Reading a nanobody interface on a putative acyl-CoA thioester hydrolase

The surface that this nanobody covers on its target, a putative acyl-CoA thioester hydrolase, centres on an exposed beta strand bordered by a helix and several loops. It offers backbone groups for hydrogen bonding among a mixture of nonpolar and charged side chains.

Target sequence: MKETRTVHLVRPGDCNHYGSLFGGTAMAWMDEAAFVAATRHARAKVVTVHADAMDFRHPVPQGSIVELVASVKAVGRSSMRLEVEMWVEPLEREERTLACRAGFVMVAVGADGRPVPNQ

Starting nanobody sequence: QVQLQESGGGLVQPGGSLRLSCAASGFTFSRAAMYWVRQAPEKGLEWVSTITPFIRTSYYKDSVKGRFTVSRDNAKNTLYLQMNSLKPEDAAQYYCATRLPEDVELTEYRGQGTQVTVSS

Predicted starting complex, target first:
Amino acid sequence: MKETRTVHLVRPGDCNHYGSLFGGTAMAWMDEAAFVAATRHARAKVVTVHADAMDFRHPVPQGSIVELVASVKAVGRSSMRLEVEMWVEPLEREERTLACRAGFVMVAVGADGRPVPNQ
Amino acid sequence: QVQLQESGGGLVQPGGSLRLSCAASGFTFSRAAMYWVRQAPEKGLEWVSTITPFIRTSYYKDSVKGRFTVSRDNAKNTLYLQMNSLKPEDAAQYYCATRLPEDVELTEYRGQGTQVTVSS
């Protein structure tokens, strides 16, 4: 299955008072990557139905490059299980650290919000 | 055990407003999409609105757009439906619901509902 990659620079507006990426912003970036990957698979409107717990144990400093890598791992009738990895890279060196991995369940929906086949 | 309990239904005049609440327990509310469905007499279940767990993207049935607002308070594990400009056709038993995964397949959980009656 094809990987989807999104990239963000961690800007001051993305960070708490101590200069670290907000957990809520990180979660929203992971959801966005899952959304794009699920859309590419289904070519339909998709919604996030559920996400696994996300553990961001290490601070992500302002100025980091964050890459989200999303891939479809399993497919049901209308549902898709995705895995999203968040990789963090400092600006000054080519070294990437996996900061989070989480599963998402996305559902393809019609204009009325009801589930539709995703293929 | 997943539990969903709706409240806030009642009798209201056409053009009036009601706010429905749904208290949730037995799952991690903040990581799940929540939705409202309704059932009027002699009709099947009708989807009304959905709110996603992140970004807070909200979706509405066309007939309620602009009149209804779905929202959630993750700190209180509570889902809301603000219903404005109520019409007789909005009268129904309203249920809050969620679908939680077992692997890829989803199981629907629904509350017992709260009655909304619109009459003069």

All structures and binding outcomes here come from computational prediction, and none is measured. Residues are numbered sequentially along each chain, without an antibody numbering scheme, and CDR1, CDR2 and CDR3 are the binder's variable loops. Each trial starts from the best design so far and is compared with it.

What happens when binder arginine 31 changes to lysine in CDR1, along with leucine 100 to tyrosine and proline 101 to alanine in CDR3?

Prediction: Computed binding goes down. Beforehand, binder Arg31 hydrogen-bonds to target Ala51 and lies against target Asp52 and Ala53, while binder Pro101 rests on target His50 and binder Leu100 grazes it. The variant cannot be placed reliably, and no single substitution can be blamed.

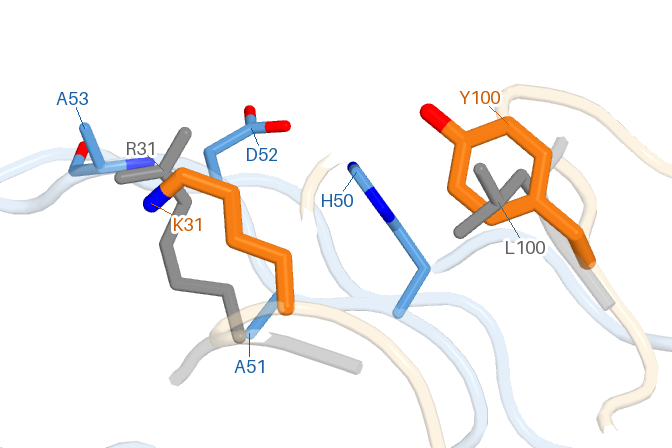
Arginine 31 to lysine and leucine 100 to tyrosine near target His50 and Ala51, with old side chains gray, new ones orange and target residues blue. Each close-up shows one of several predicted models, with close polar atoms joined by dashes; the text goes by what most predictions agree on, which may be fewer bonds.

How does the binder respond to alanine 32 to asparagine in CDR1?

Prediction: The modelled interaction gets stronger, and the substitution is kept. Alanine only brushes target Val49 and His50, whereas asparagine hydrogen-bonds to that histidine. Its small amide probably supplies the reach and polarity that a methyl group lacks.

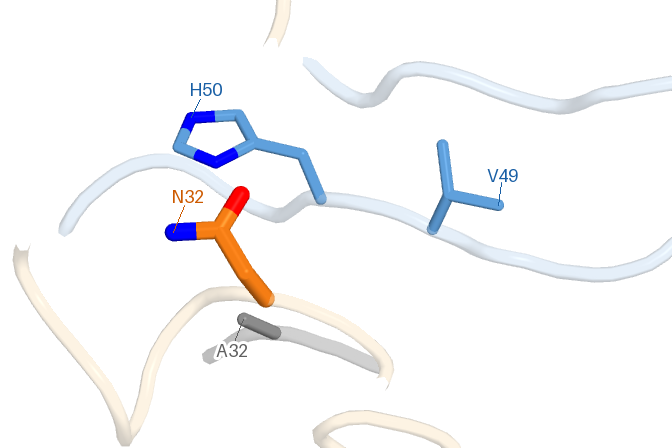
Alanine 32 to asparagine beside target Val49 and His50.

What follows from glutamate 108 to aspartate in CDR3?

Prediction: This is a far poorer predicted binder, with no dependable placement on the target. Binder Glu108 has no stable target contact to lose, so the contacts do not explain the result.

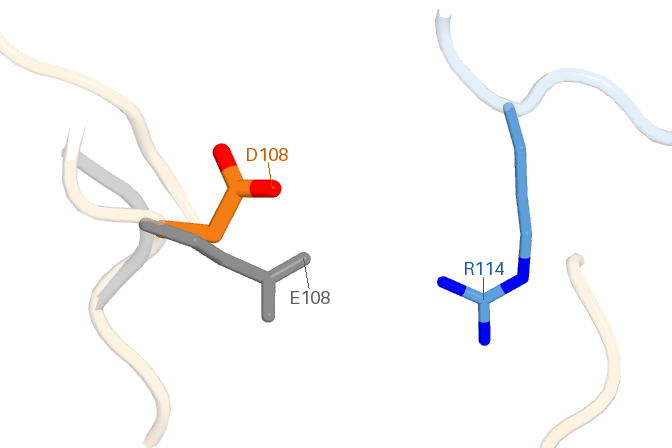
Glutamate 108 to aspartate near target Arg114, with the variant laid onto the earlier design's pose.

What if CDR3 takes aspartate 103 to glycine, valine 104 to isoleucine and glutamate 105 to aspartate?

Prediction: Computed binding is essentially unchanged, and the set is not kept. Binder position 103 makes no lasting contact either way. Binder Ile104 retains valine's backbone hydrogen bond to target Ser79 but not its packing along target Ala74 to Gly76, and binder Asp105 loses glutamate's bond to the target Arg77 backbone. Added packing elsewhere may compensate.

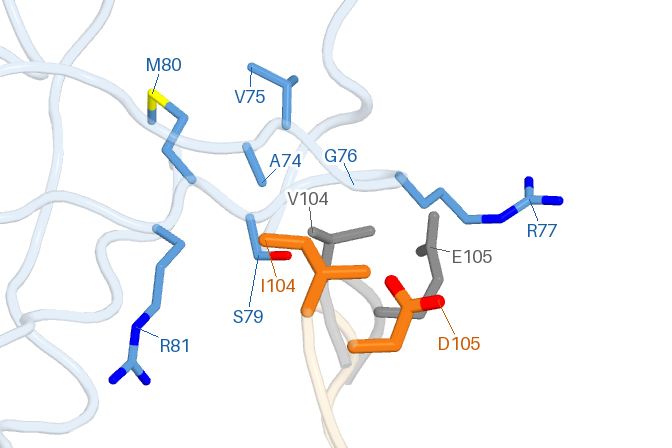
Valine 104 to isoleucine and glutamate 105 to aspartate near target Gly76, Arg77 and Ser79.

How does arginine 31 to isoleucine fare in CDR1?

Prediction: It comes out far behind in the prediction. Binder Arg31 uses its backbone to hydrogen-bond with target His50 and Ala51, and the variant has no trustworthy bound arrangement. Isoleucine branches right beside the backbone, which may disturb that pairing.

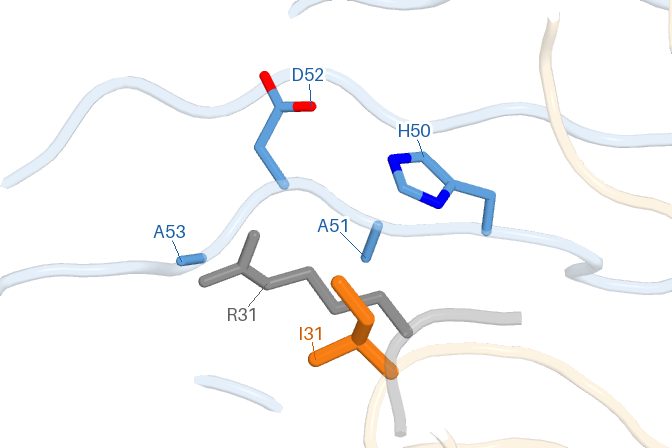
Arginine 31 to isoleucine beside target His50 to Ala53.

What does leucine 106 to valine do in CDR3?

Prediction: It is predicted to improve binding and is carried forward. The side chain trades contact with target Ser79 for target Val107, while binder Val104 gains target Met80 and binder Glu105 gains target Gly76. The shorter residue seems to find a nonpolar partner and let its loop settle.

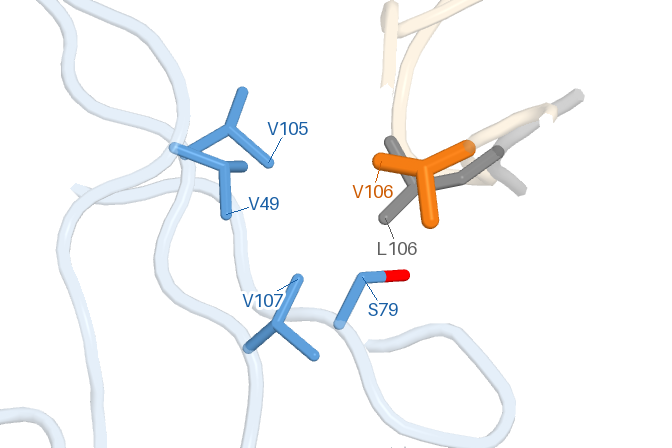
Leucine 106 to valine among target Val49, Ser79, Val105 and Val107.

What comes of combining arginine 31 to leucine and asparagine 32 to methionine in CDR1 with phenylalanine 54 to asparagine in CDR2?

Prediction: Computed binding goes down sharply, and the variant's position is uncertain. The set removes the amide that bonds to target His50, along with the ring nestled among target Met27, Ala51, Met54 and Phe104. Either loss could matter, but this trial cannot separate the substitutions.

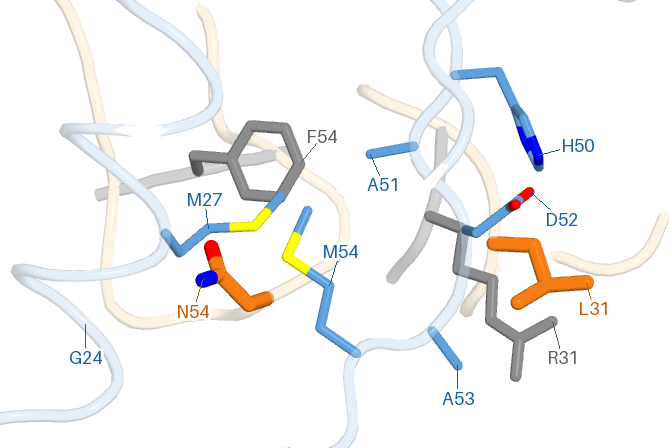
Arginine 31 to leucine and phenylalanine 54 to asparagine near target Met27, Ala51 and Met54.

What is the effect of threonine 52 to valine in CDR2?

Prediction: The modelled interaction gets weaker. Threonine skims target Val47 and Thr48; valine sits more firmly against the latter, but binder Val104 loses target Met80. The threonine hydroxyl may help shape its loop, although the contacts do not establish this.

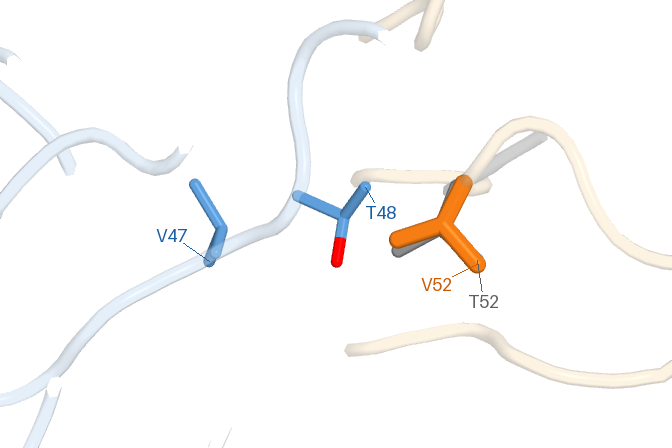
Threonine 52 to valine beside target Val47 and Thr48.

How does the binder do with arginine 31 to tyrosine, glutamate 105 to glycine and valine 106 to phenylalanine?

Prediction: It is a much poorer predicted binder, and no convincing complex emerges. The replaced residues hold the target's central strand, Arg77 backbone and Val107, respectively. Bulky rings might crowd these sites and glycine might loosen CDR3, but their separate effects are unknown.

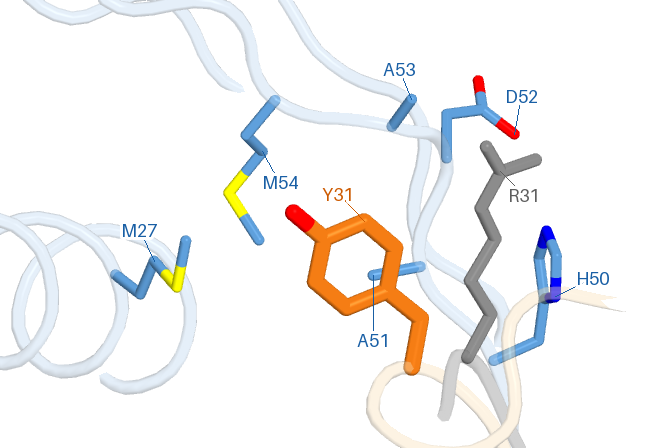
Arginine 31 to tyrosine near target Met27 and His50 to Met54.

What about phenylalanine 54 to arginine in CDR2?

Prediction: This is predicted to impair binding severely. Phenylalanine fits against target Met27, Asp31, Thr48, Ala51, Met54 and Phe104, whereas arginine makes only glancing contact with target Met27 and Asp31. This largely nonpolar patch appears to suit a ring better than a charge, despite the nearby aspartate.

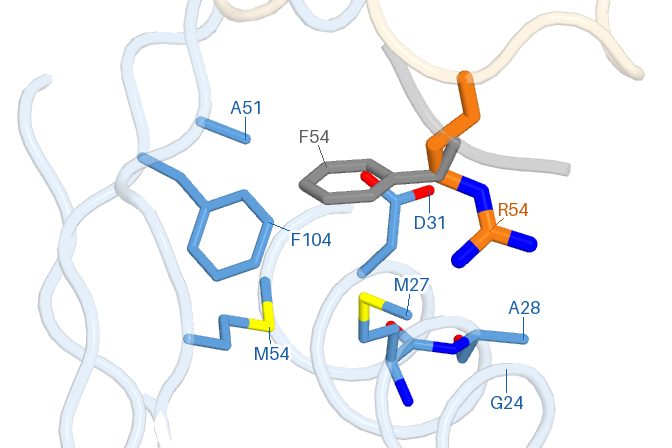
Phenylalanine 54 to arginine among target Met27, Asp31, Met54 and Phe104.

Next door in CDR2, what does proline 53 to histidine do?

Prediction: Computed binding falls steeply. Proline sits against target Thr48, and the histidine variant cannot be positioned with confidence. The larger side chain may not fit, or the loop may need proline's rigidity.

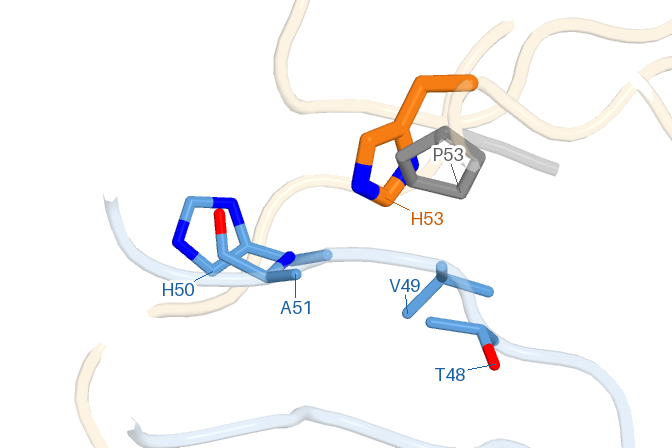
Proline 53 to histidine beside target Thr48 to Ala51.

What happens with asparagine 32 to phenylalanine in CDR1?

Prediction: The modelled interaction gets much weaker. The ring leans on target His50 but cannot replace asparagine's hydrogen bond, and the backbone of binder Arg31 also loses its bond to that histidine. A compact polar partner seems more useful here than bulk.

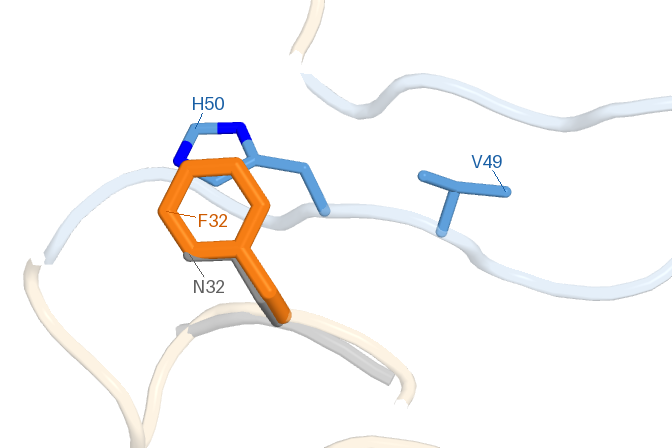
Asparagine 32 to phenylalanine beside target Val49 and His50.

How does proline 53 to serine fare in CDR2?

Prediction: It lands far behind in the prediction. Packing against target Thr48 gives way to a faint touch on target Ala51. Since both small serine and large histidine do badly, proline's particular shape and stiffness probably matter more than size alone.

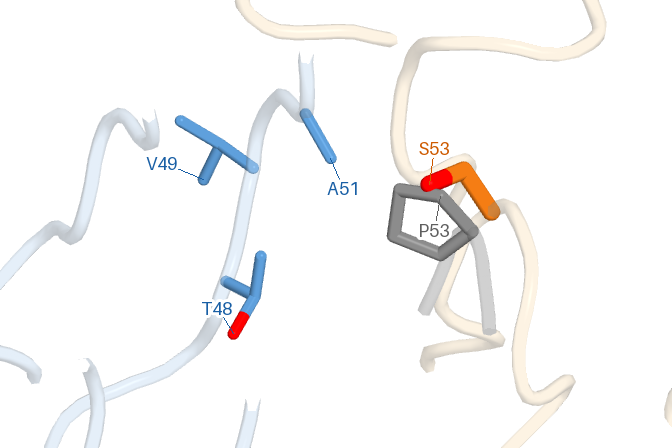
Proline 53 to serine near target Thr48, Val49 and Ala51.

What if serine 58 to isoleucine and tyrosine 59 to aspartate in CDR2 accompany aspartate 103 to glycine in CDR3?

Prediction: Computed binding goes up, and all three join the best design so far. Binder position 59 exchanges packing against target Val47 for a salt bridge with target Lys45. Binder position 58 still lacks a steady contact, and binder Gly103 now just reaches target Arg81. The unchanged binder Arg56 gains a salt bridge with target Asp31 and contact with target Phe35. Charge pairing is a plausible cause, though no substitution is isolated.

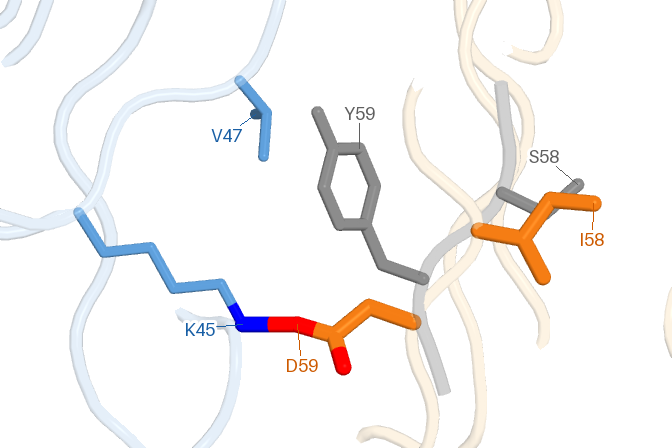
Tyrosine 59 to aspartate and serine 58 to isoleucine near target Lys45 and Val47.

What results from threonine 52 to serine and phenylalanine 54 to histidine in CDR2, plus proline 101 to tyrosine in CDR3?

Prediction: The combination is predicted to impair binding. Binder Ser52 loses threonine's light contacts, and binder His54 leaves the patch around target Met27. Binder Tyr101 keeps proline's contact with target Val105 while swapping target His50 for Ser79 and Arg81. These gains may not offset the vacated patch.

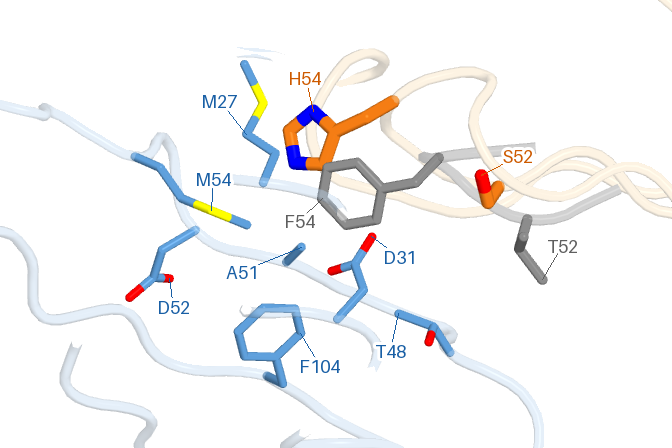
Phenylalanine 54 to histidine and threonine 52 to serine near target Met27, Thr48, Ala51 and Met54.

How does the binder respond to arginine 56 to glycine, aspartate 59 to arginine and glycine 103 to serine?

Prediction: The modelled interaction weakens greatly. The CDR2 salt bridges to target Asp31 and Lys45 disappear, binder Arg59 merely grazes target Phe35, and binder Ser103 holds no contact. Binder Pro53 also loses target Thr48. This fits a role for charge pairing without showing which substitution costs most.

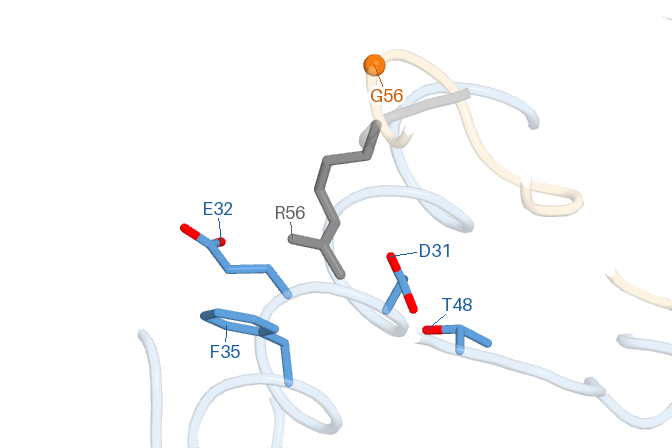
Arginine 56 to glycine near target Asp31, Glu32 and Phe35.

What does arginine 31 to leucine do by itself in CDR1?

Prediction: It comes out ahead in the prediction and is kept. Leucine preserves the backbone pairing with target Ala51 and lies against target Ala51 and Ala53, giving up arginine's side-chain hydrogen bond and its contact with target Asp52. Binder Arg56 also engages target Ala28, Asp31 and Glu32 more fully. Leucine, which branches farther from the backbone than isoleucine, may cover the alanines without strain. Its earlier appearance in a losing combination was thus a poor guide to its effect here.

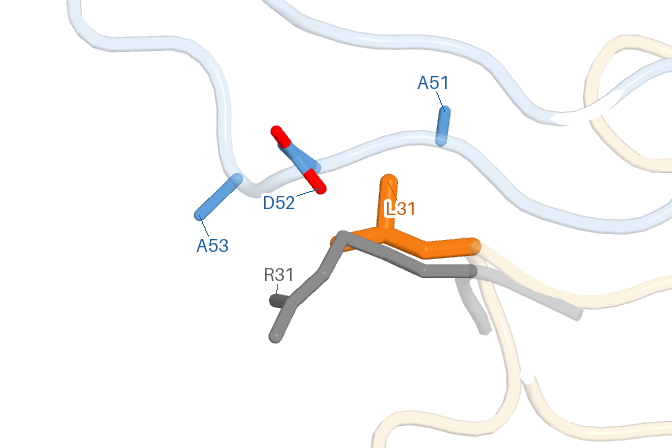
Arginine 31 to leucine beside target Ala51, Asp52 and Ala53.

What follows from leucine 31 to proline in CDR1?

Prediction: Computed binding drops a long way. The backbone bond with target Ala51 survives, but packing shifts from the target's alanines to its His50, and binder Arg56 loses its bonds to target Ala28 and Asp31. Proline's constrained backbone may shift the binder away from the helix, at a cost that new CDR3 contacts do not repay.

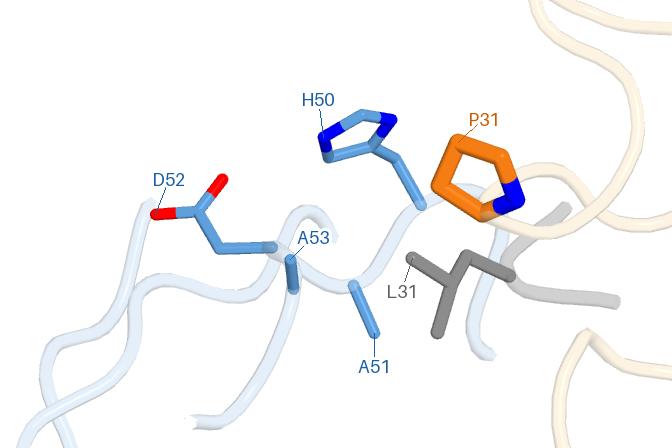
Leucine 31 to proline beside target His50 to Ala53.

The best design overall carries arginine 31 to leucine, alanine 32 to asparagine, serine 58 to isoleucine, tyrosine 59 to aspartate, aspartate 103 to glycine and leucine 106 to valine. It is a far better predicted binder than the start, and its interface is modelled with confidence.

Final nanobody sequence: QVQLQESGGGLVQPGGSLRLSCAASGFTFSLNAMYWVRQAPEKGLEWVSTITPFIRTIDYKDSVKGRFTVSRDNAKNTLYLQMNSLKPEDAAQYYCATRLPEGVEVTEYRGQGTQVTVSS

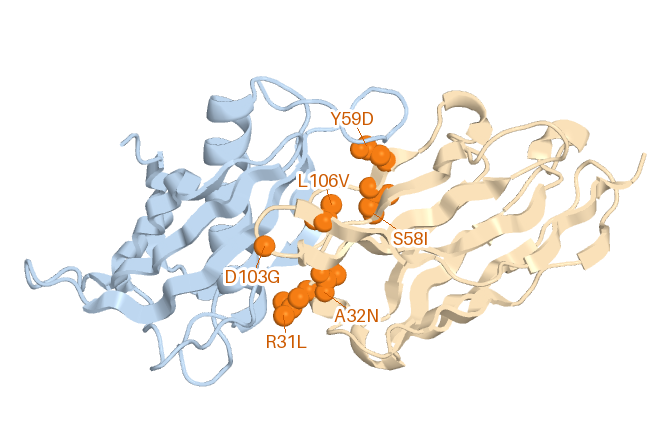
The whole final complex, with the target pale blue, the binder pale orange and side chains that differ from the start as orange spheres.

Along this target's central strand, the predictions favor backbone pairing, from binder positions 31 and 33 to target Ala51 and Val49. Leucine suits binder position 31, and a small hydrogen-bonding side chain, asparagine, suits binder position 32 opposite target His50.

In CDR2 they favor binder Thr52, a rigid Pro53 against target Thr48, and the nonpolar ring of binder Phe54 against target Met27 and Met54. Complementary charges appear useful alongside, with binder Arg56 facing target Asp31 and binder Asp59 facing target Lys45, although that evidence comes from combined substitutions. In CDR3, binder Val104 and Glu105 hold the stretch around target Arg77 and Ser79. Valine is preferred to leucine at binder position 106, even though it is not among the final design's main contacts.

The predictions disfavor isoleucine or proline at binder position 31, a bulky ring at 32, valine at 52, histidine or serine at 53, a positive charge at 54, and removal of the CDR2 salt bridges. They also favor keeping binder Glu108, where even shortening the side chain is costly despite its lack of a steady target contact.